Interviewer: The target is a putative signal-transduction protein from Rhodococcus rhodochrous containing cAMP-binding and CBS domains, possibly shown here only in part: MSRACEIMHAKATCIDEHDTLRTAAQKMRQSGIQALPVCDDNGYLRGVITDRDIVINGIAAQLDPATTTVGELTDDRPVCIQADAEVEDALIVMQAHKIRHLPVVDDRRVVGIISEADLAHHLPKHMFLDFMKTMSLRQTLLE

The starting binder is a nanobody: QVQLQESGGGLVQPGGSLRLSCAASGTDLEYNVVGWYRQAPGKERELVASILDESNIHYAESVEGRFTISRDNVKNTLYLQMNSLKPEDTAMYYCRDVYELSWGQGTQVTVSS

Predicted structure:
């Protein structure tokens, strides 16, 4: 089974928790990515901000993306996995926490991020299908 | 450092029960995803059950309904109650904090007439 560092998007640059939602969105657009690891003033992982967070928790909540910081939308409970962990462990963490993007760290510093697409690419099909079932797509739009 | 010690394995007849324990030190199991894994001879290691909290428990299909994972946060101990045991459940069983990079010695479960 592959390791987390072998399947992750490496080079994910932390965004500072004091950066604005606008800055986060610009970085996502520039790099073609949907999620950014958020880091504190010491460069350690604080959490993750996603394009969905910006839309749902920022814009829909009528917050100003030019002044609202990513730290304001980021919970203070960083969930992550070590670079040398097995990919199955990443799946277990993501399904247990119901998250679709998982930061990968080495000695508390961000080295990458794992997405659902990365899991779909690198896991046996039955494990990924079980992951999708656990993530529960009980959205209001089933059809 | 983080240490996980499995116990409670043994030889049991089909249909029997065993309760595995995993005592942890150097980490608080309450805040982590923790789980039981098993490895049968000649097979790959597989997840049996995992727990983050009472609302986030996962079981492998092969053991669902027969096995129950639980955690005692005061004792910092993970449990696996194994009922209705089958010969197919014969394996070395390991507990793990999912954030760990190493494996312990495990505890052997053998289901045999």
């Amino acid at each position: 089974m592959s390791r987390a560092c072998e399947i992750m998007h490496a080079k994910a640059t932390c965004i500072d928790e004091h950066d604005t939602l606008r800055t986060a969105a610009q970085k996502m657009r520039q790099s073609g990515i949907q999620a950014l690891p958020v880091c504190d003033d010491n460069g350690y992982l604080r959490g993750v901000i996603t394009d969905r967070d910006i839309v749902i928790n920022g814009i829909a909540a009528q917050l100003d993306p030019a002044t609202t910081t990513v730290g304001e939308l980021t919970d203070d409970r960083p969930v992550c996995i070590q670079a040398d962990a097995e990919v199955e462990d990443a799946l277990i963490v993501m399904q247990a926490h119901k998250i679709r993007h998982l930061p990968v760290v080495d000695d508390r510093r961000v080295v990458g991020i794992i997405s659902e697409a990365d899991l779909a690419h690198h896991l046996p099909k039955h494990m990924f299908l079980d992951f999708m079932k656990t993530m529960s797509l009980r959205q209001t739009l089933l059809e | 450092q983080v240490q996980l010690q499995e116990s409670g394995g043994g030889l049991v007849q089909p249909g029997g029960s065993l309760r595995l324990s995993c005592a942890a030190s150097g980490t608080d199991l309450e805040y982590n995803v923790v789980g039981w894994y098993r490895q049968a001879p000649g097979k790959e290691r597989e997840l049996v059950a995992s727990i983050l909290d009472e609302s986030n428990i996962h079981y492998a299909e092969s053991v669902e309904g027969r096995f129950t994972i639980s955690r005692d946060n005061v004792k910092n101990t993970l449990y696996l109650q194994m009922n209705s045991l089958k010969p197919e459940d014969t394996a070395m069983y390991y507990c793990r904090d999912v954030y760990e990079l190493s494996w312990g010695q495990g505890t052997q479960v053998t289901v045999s007439s």

Where do they meet?

Designer: Mainly at a helical stretch of the target carrying Asp89, Ile92, Val93, Ala96 and His97. The binder's Val33, Tyr37, Leu47, Leu52, Val98 and Tyr99 lie against it, and its Arg96 forms a salt bridge with the target's Asp89. The binder's Leu101 rests on a neighbouring target loop. Numbering runs sequentially along each chain, without an antibody scheme. Every structure and outcome here is a computed prediction, not a measurement.

Interviewer: What happens with Val98Leu + Leu101Pro, both in CDR3?

Designer: The pair underperforms the starting design in silico. Valine touches the target's Asp89, Ile92 and Val93, whereas leucine keeps only Ile92. Leu101 covers the target's Gln82, Asp84 and Ala85, and proline reaches only Asp84. Either loss could be responsible.

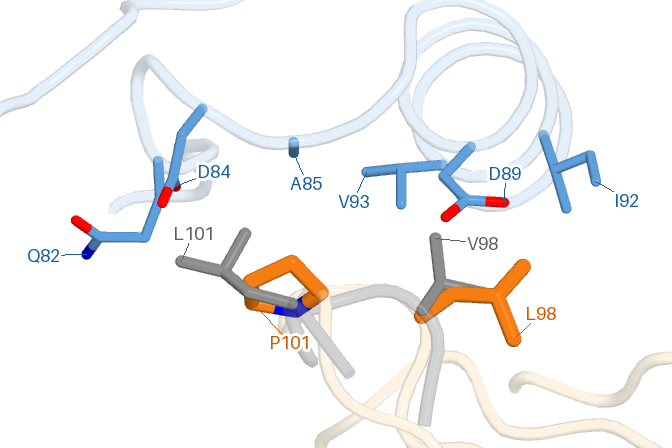
Val98Leu + Leu101Pro near the target's Gln82, Asp84, Asp89 and Ile92, with old side chains gray, new ones orange and target residues blue. Throughout, dashed lines are the polar contacts of just the one model drawn; the text follows the consensus of the predictions, so the two can differ.

Interviewer: And Arg96Tyr + Leu101Val, in the same loop?

Designer: That underperforms badly in silico, and the binder has no reliable placement. Tyrosine lacks the charge to pair with the target's Asp89, and valine is shorter than leucine, but there are no trustworthy new contacts to examine.

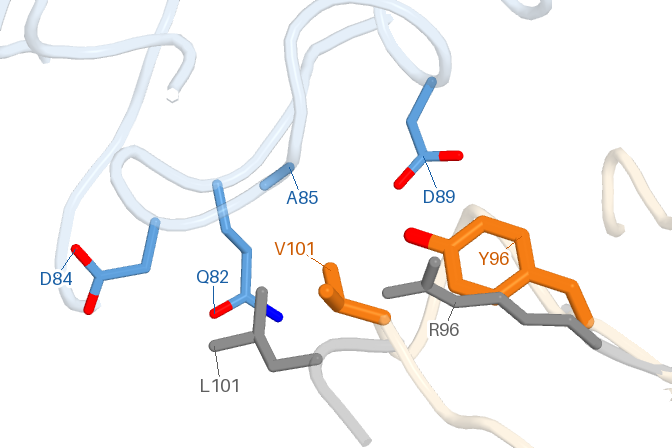
Arg96Tyr + Leu101Val laid onto the earlier design's pose, with the target's Gln82, Asp84, Ala85 and Asp89.

Interviewer: What about Leu101Val alone?

Designer: It underperforms in silico, though less severely. Valine retains the target's Asp84 and loses Gln82 and Ala85, so it probably lacks the reach for this loop. The comparison suggests that Arg96Tyr adds to the previous design's deficit.

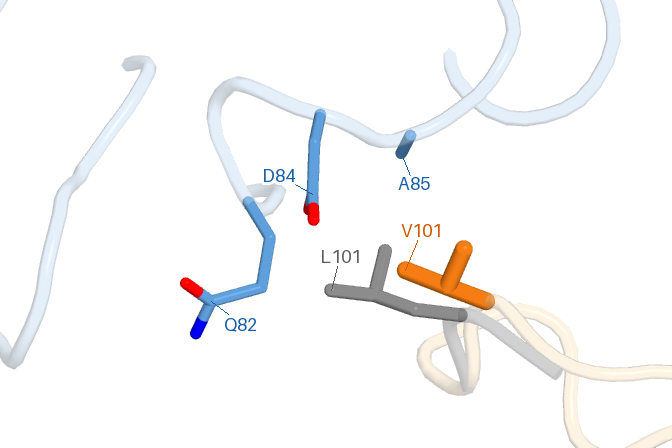
Leu101Val beside the target's Gln82, Asp84 and Ala85.

Interviewer: How does Asn56Ala, in CDR2, fare?

Designer: It outperforms the starting sequence in silico and becomes the working design. Asparagine only grazes the target's Ala96 and Lys98, while alanine settles against Ala96. A small methyl group plausibly fits there without the cost of shielding a polar amide from water.

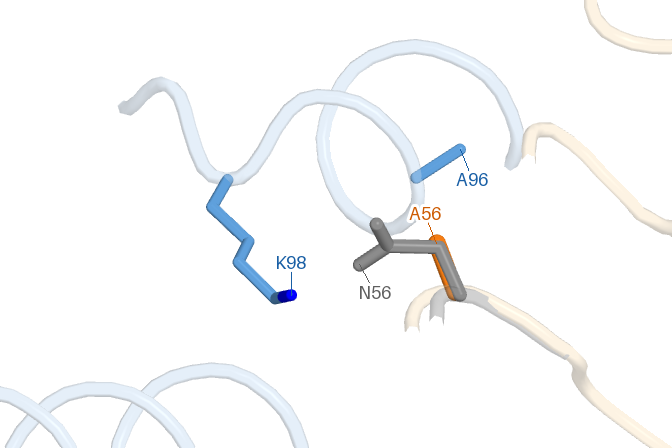
Asn56Ala beside the target's Ala96 and Lys98.

Interviewer: Suppose we add Ser50Gly in CDR2 + Arg96Lys in CDR3.

Designer: In silico, that underperforms the working design by a wide margin, with no dependable binding arrangement. Ser50 only brushes the target's Ile92, and lysine preserves the charge that faces the target's Asp89. Glycine might loosen the binder's backbone, but this design cannot separate the two mutations.

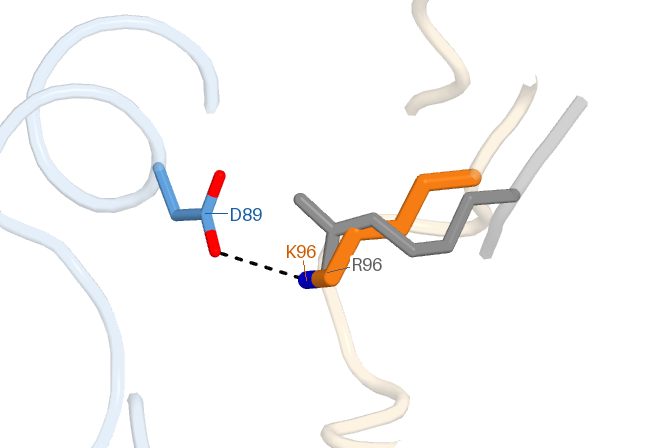
Arg96Lys with the target's Asp89.

Interviewer: What comes of Val98Ile + Tyr99Glu + Leu101Asn in CDR3?

Designer: Together they outperform the working design in silico, and all three carry forward. In the Asn56Ala model, Tyr99 lies along the target's Cys80, Ile81 and Gln82, with a backbone hydrogen bond to Gln82. Glutamate instead rests on the target's Val93 and hydrogen bonds to His97. Asn101 keeps the target's Gln82, gives up Ala85 and hydrogen bonds to Asp84.

Ile98 retains only the target's Asp89. The binder's Val33 gains the target's Val93, while its Tyr37 loses Asp89 and Ile92. The new polar pairings may outweigh the losses, though no single mutation can be credited.

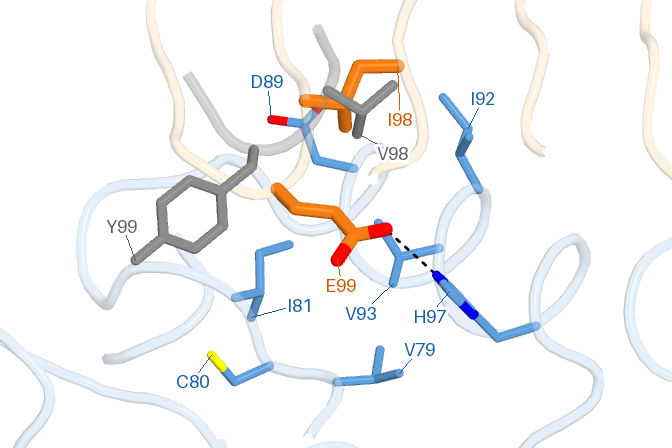
Tyr99Glu + Val98Ile with the target's Cys80, Ile81, Asp89, Ile92, Val93 and His97.

Interviewer: And Asn32His in CDR1 + Glu100Leu in CDR3?

Designer: This combination outperforms in silico and is the new working design. The contacts don't explain why: neither residue at position 32 touches the target consistently, and both at position 100 merely skim its Gln82.

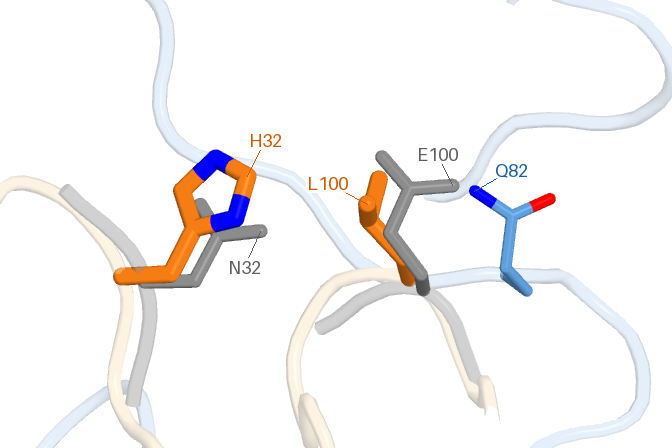
Glu100Leu + Asn32His, with the target's Gln82.

Interviewer: What does Ser55Glu + Ala56Asn + Glu99Gln do across CDR2 and CDR3?

Designer: It comes out level in silico, so the working design stays. Position 55 loses its backbone hydrogen bond to the target's Arg138, and the binder's Val33 loses the target's Ala96. Asn56, however, now lies against that alanine and hydrogen bonds to the target's Lys98 and Arg138, which may compensate. Gln99 keeps glutamate's contacts with the target's Val93 and His97, suggesting that the negative charge is dispensable.

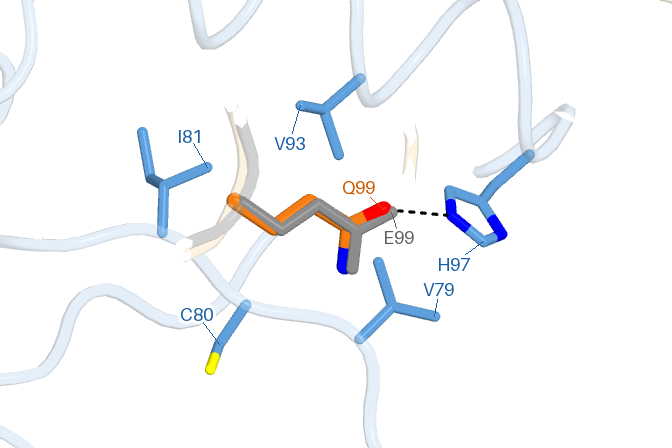
Glu99Gln with the target's Val93 and His97.

Interviewer: How about Leu52Ile in CDR2?

Designer: It underperforms heavily in silico. Both isomers touch the target's Ala96 and His97, but the binder's Ala56 loses its contact with Ala96. Isoleucine branches closer to the backbone and may disturb the loop's shape, although the contacts hardly account for so large a drop.

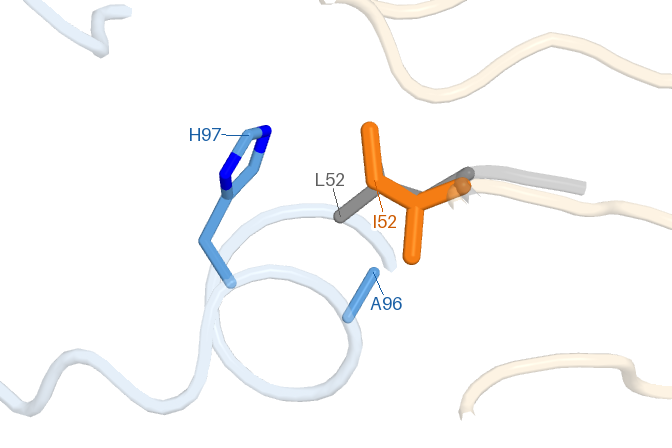
Leu52Ile against the target's Ala96 and His97.

Interviewer: What about Arg96Asn + Leu100Met in CDR3?

Designer: There is no real change in silico, and neither is kept. Asparagine gives up the salt bridge and scarcely reaches the target's Asp89, while methionine skims the target's Gln82 as leucine does. The binder's Tyr37 now hydrogen bonds to Asp89, and its Leu47 and Asn101 gain the target's Ile92 and Ala85, respectively. Those gains may make the salt bridge replaceable.

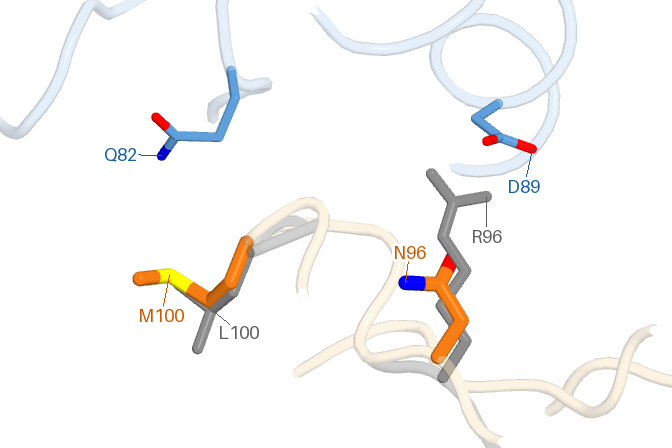
Arg96Asn + Leu100Met with the target's Asp89 and Gln82.

Interviewer: And Ala56Ser, in CDR2?

Designer: Serine ties with alanine in silico, so alanine stays. It still sits against the target's Ala96 and adds a hydrogen bond to that residue's backbone. That bond may simply repay the cost of taking the hydroxyl out of water.

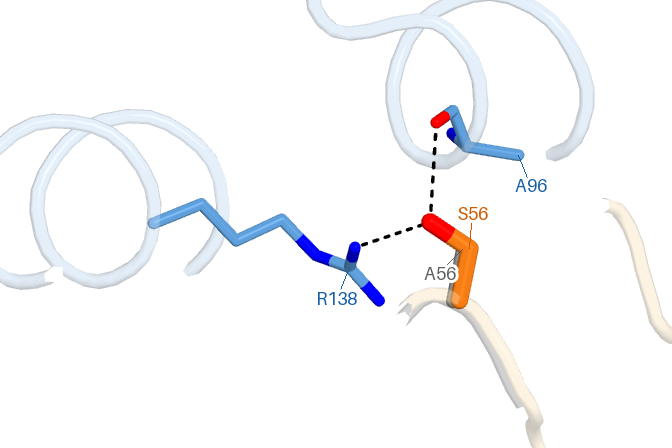
Ala56Ser near the target's Ala96 and Arg138.

Interviewer: What is the result of Glu99Phe in CDR3?

Designer: In silico it underperforms sharply. The ring lies on the target's Cys80, abandoning Val93 and the hydrogen bond to His97, though the binder's Ile98 gains the target's Ile92. Since this mutation comes alone, it is good evidence that the position favors a polar side chain able to engage that histidine.

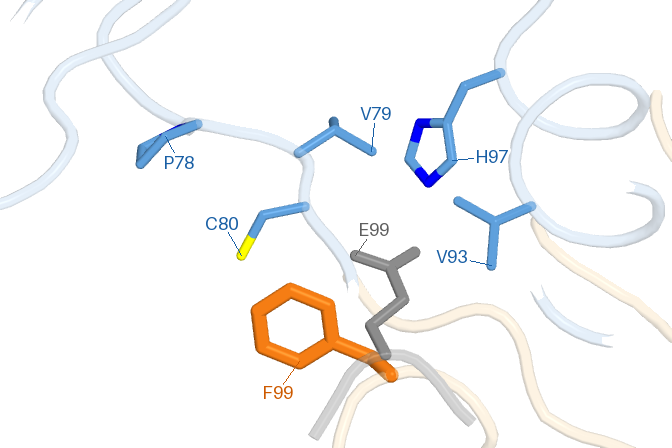
Glu99Phe with the target's Cys80, Val93 and His97.

Interviewer: How does Ile98His + Leu100Thr, also in CDR3, compare?

Designer: The working design outperforms it in silico. Where isoleucine simply leans on the target's Asp89, histidine hydrogen bonds to it and touches Ile92. Threonine still only brushes the target's Gln82, and the binder's Asn101 gains Ala85. The contacts don't explain the decline, though both mutations replace hydrophobic side chains with polar ones.

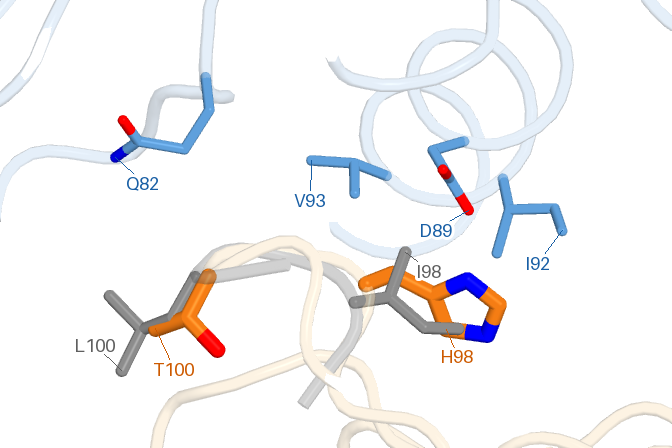
Ile98His + Leu100Thr with the target's Gln82, Asp89, Ile92 and Val93.

Interviewer: And Tyr31Phe in CDR1 + Ser55Asn in CDR2?

Designer: The two designs are about even in silico, so nothing carries forward. Either ring lies against the target's Arg77, so tyrosine's hydroxyl seems unnecessary. Position 55 keeps its hydrogen bond to the target's Arg138, which uses the binder's backbone and needs no serine hydroxyl.

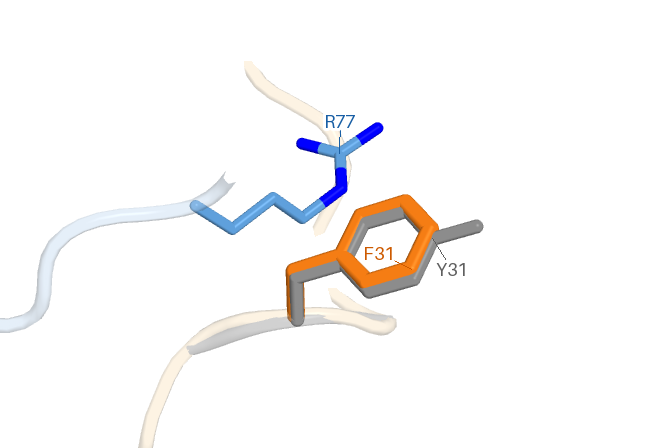
Tyr31Phe beside the target's Arg77.

Interviewer: What happens with Leu52Tyr in CDR2 + Arg96Lys + Ile98Val in CDR3?

Designer: It roughly matches the working design in silico and isn't adopted. Tyrosine covers the target's Ala96 and His97 as leucine does, lysine keeps the salt bridge to Asp89, and valine still touches that aspartate. The binder's Tyr37, Glu99 and Asn101 add contacts with the target's Asp89, His97 and Ala85, respectively, while its Val33 loses Ala96. Lysine's acceptability here casts suspicion on Ser50Gly in the earlier pairing, although the surrounding sequence differs.

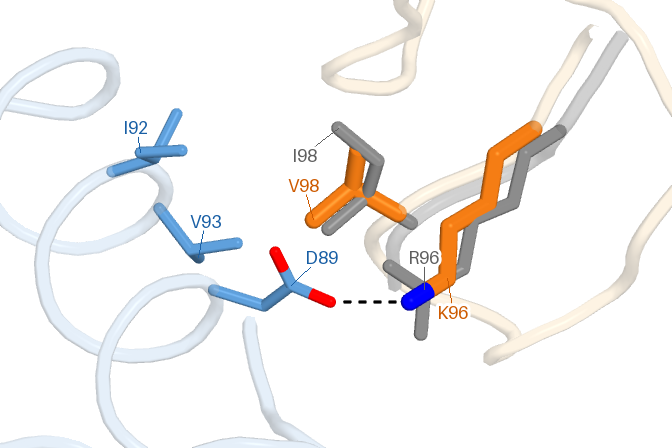
Ile98Val + Arg96Lys with the target's Asp89, Ile92 and Val93.

Interviewer: And Leu52Asp in CDR2 + Glu99Lys in CDR3?

Designer: This underperforms severely in silico, leaving the binder's position uncertain. Aspartate puts a charge where leucine covers the target's Ala96 and His97, and lysine reverses the charge of that histidine's hydrogen-bond partner. Either could be disruptive.

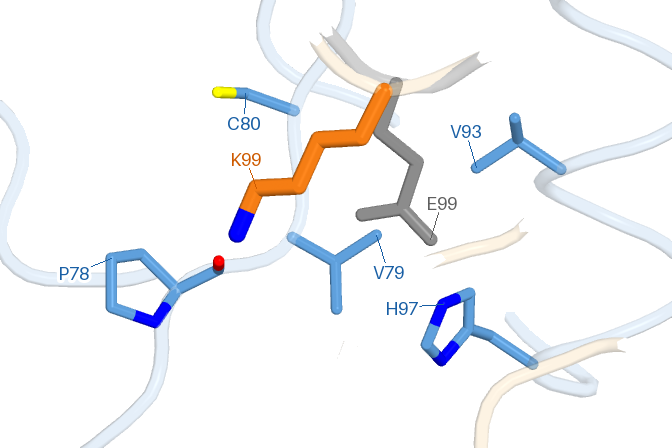
Glu99Lys laid onto the earlier design's pose, with the target's Val93 and His97.

Interviewer: What about Ser50Val in CDR2 + Asn101Arg in CDR3?

Designer: They underperform in silico, so the working design stands. Valine makes fuller contact with the target's Ile92 than serine does. Arginine keeps the target's Gln82, adds Ala85 and replaces the hydrogen bond to Asp84 with a salt bridge. The binder's Leu47 and His58 also reach the target's Phe131, and its Ser55 hydrogen bonds to the target's Lys98. However, the binder's Val33 and Glu99 both lose the target's Val93, and that central contact may matter more than the gains.

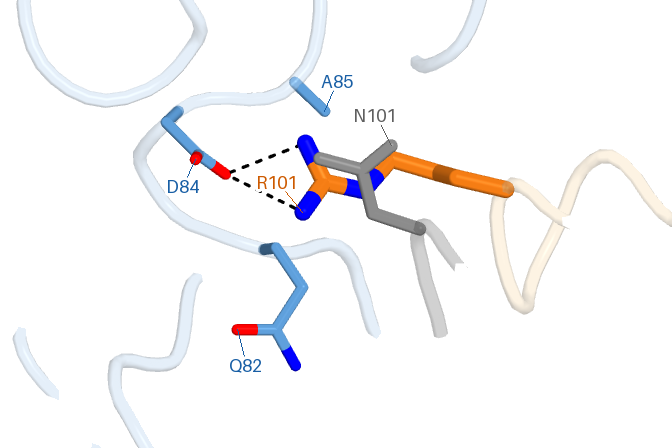
Asn101Arg with the target's Gln82, Asp84 and Ala85.

Interviewer: Which design is best overall?

Designer: The one carrying Asn32His + Asn56Ala + Val98Ile + Tyr99Glu + Glu100Leu + Leu101Asn. It far outperforms the start in silico, and its interface is predicted with confidence.

Its sequence is: QVQLQESGGGLVQPGGSLRLSCAASGTDLEYHVVGWYRQAPGKERELVASILDESAIHYAESVEGRFTISRDNVKNTLYLQMNSLKPEDTAMYYCRDIELNSWGQGTQVTVSS

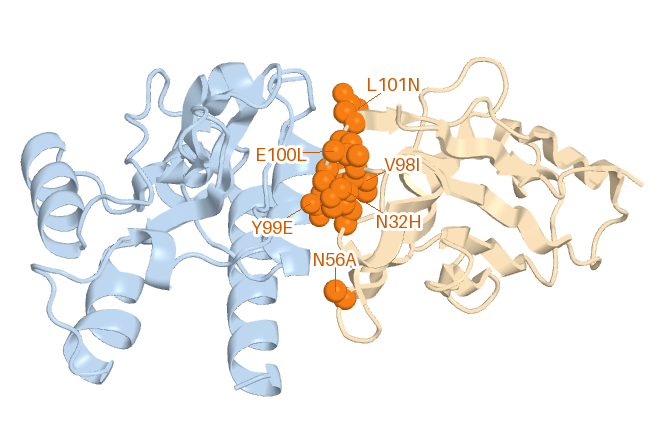
The final complex, with the target pale blue, the binder pale orange and side chains that differ from the start as orange spheres.

Interviewer: What does this target want from a binder?

Designer: The predictions favor close cover of the target's Val93, Ala96 and His97, supplied by the binder's Val33, Leu52 and a small alanine or serine at 56. Tyrosine at 52 is tolerated in combination. They favor glutamate at binder position 99 to hydrogen bond with the target's His97, with glutamine a plausible substitute.

Facing the target's Asp89, the binder has an aliphatic residue at 98 and arginine at 96, where lysine or asparagine can serve alongside other mutations. At the edges, the predictions support Asn101 hydrogen bonding to the target's Asp84, an aromatic ring at 31 against the target's Arg77, and the backbone of 55 meeting its Arg138. The binder's His32 and Leu100 help as a pair, for unclear reasons.

The clearest things to avoid in the binder are isoleucine at 52, phenylalanine at 99 and valine at 101. Glycine or valine at 50, aspartate at 52, tyrosine at 96 and lysine at 99 are suspect, but appear only in combinations. Extra contacts alone do not reliably improve predicted binding, and keeping the target's central helix covered appears to matter more.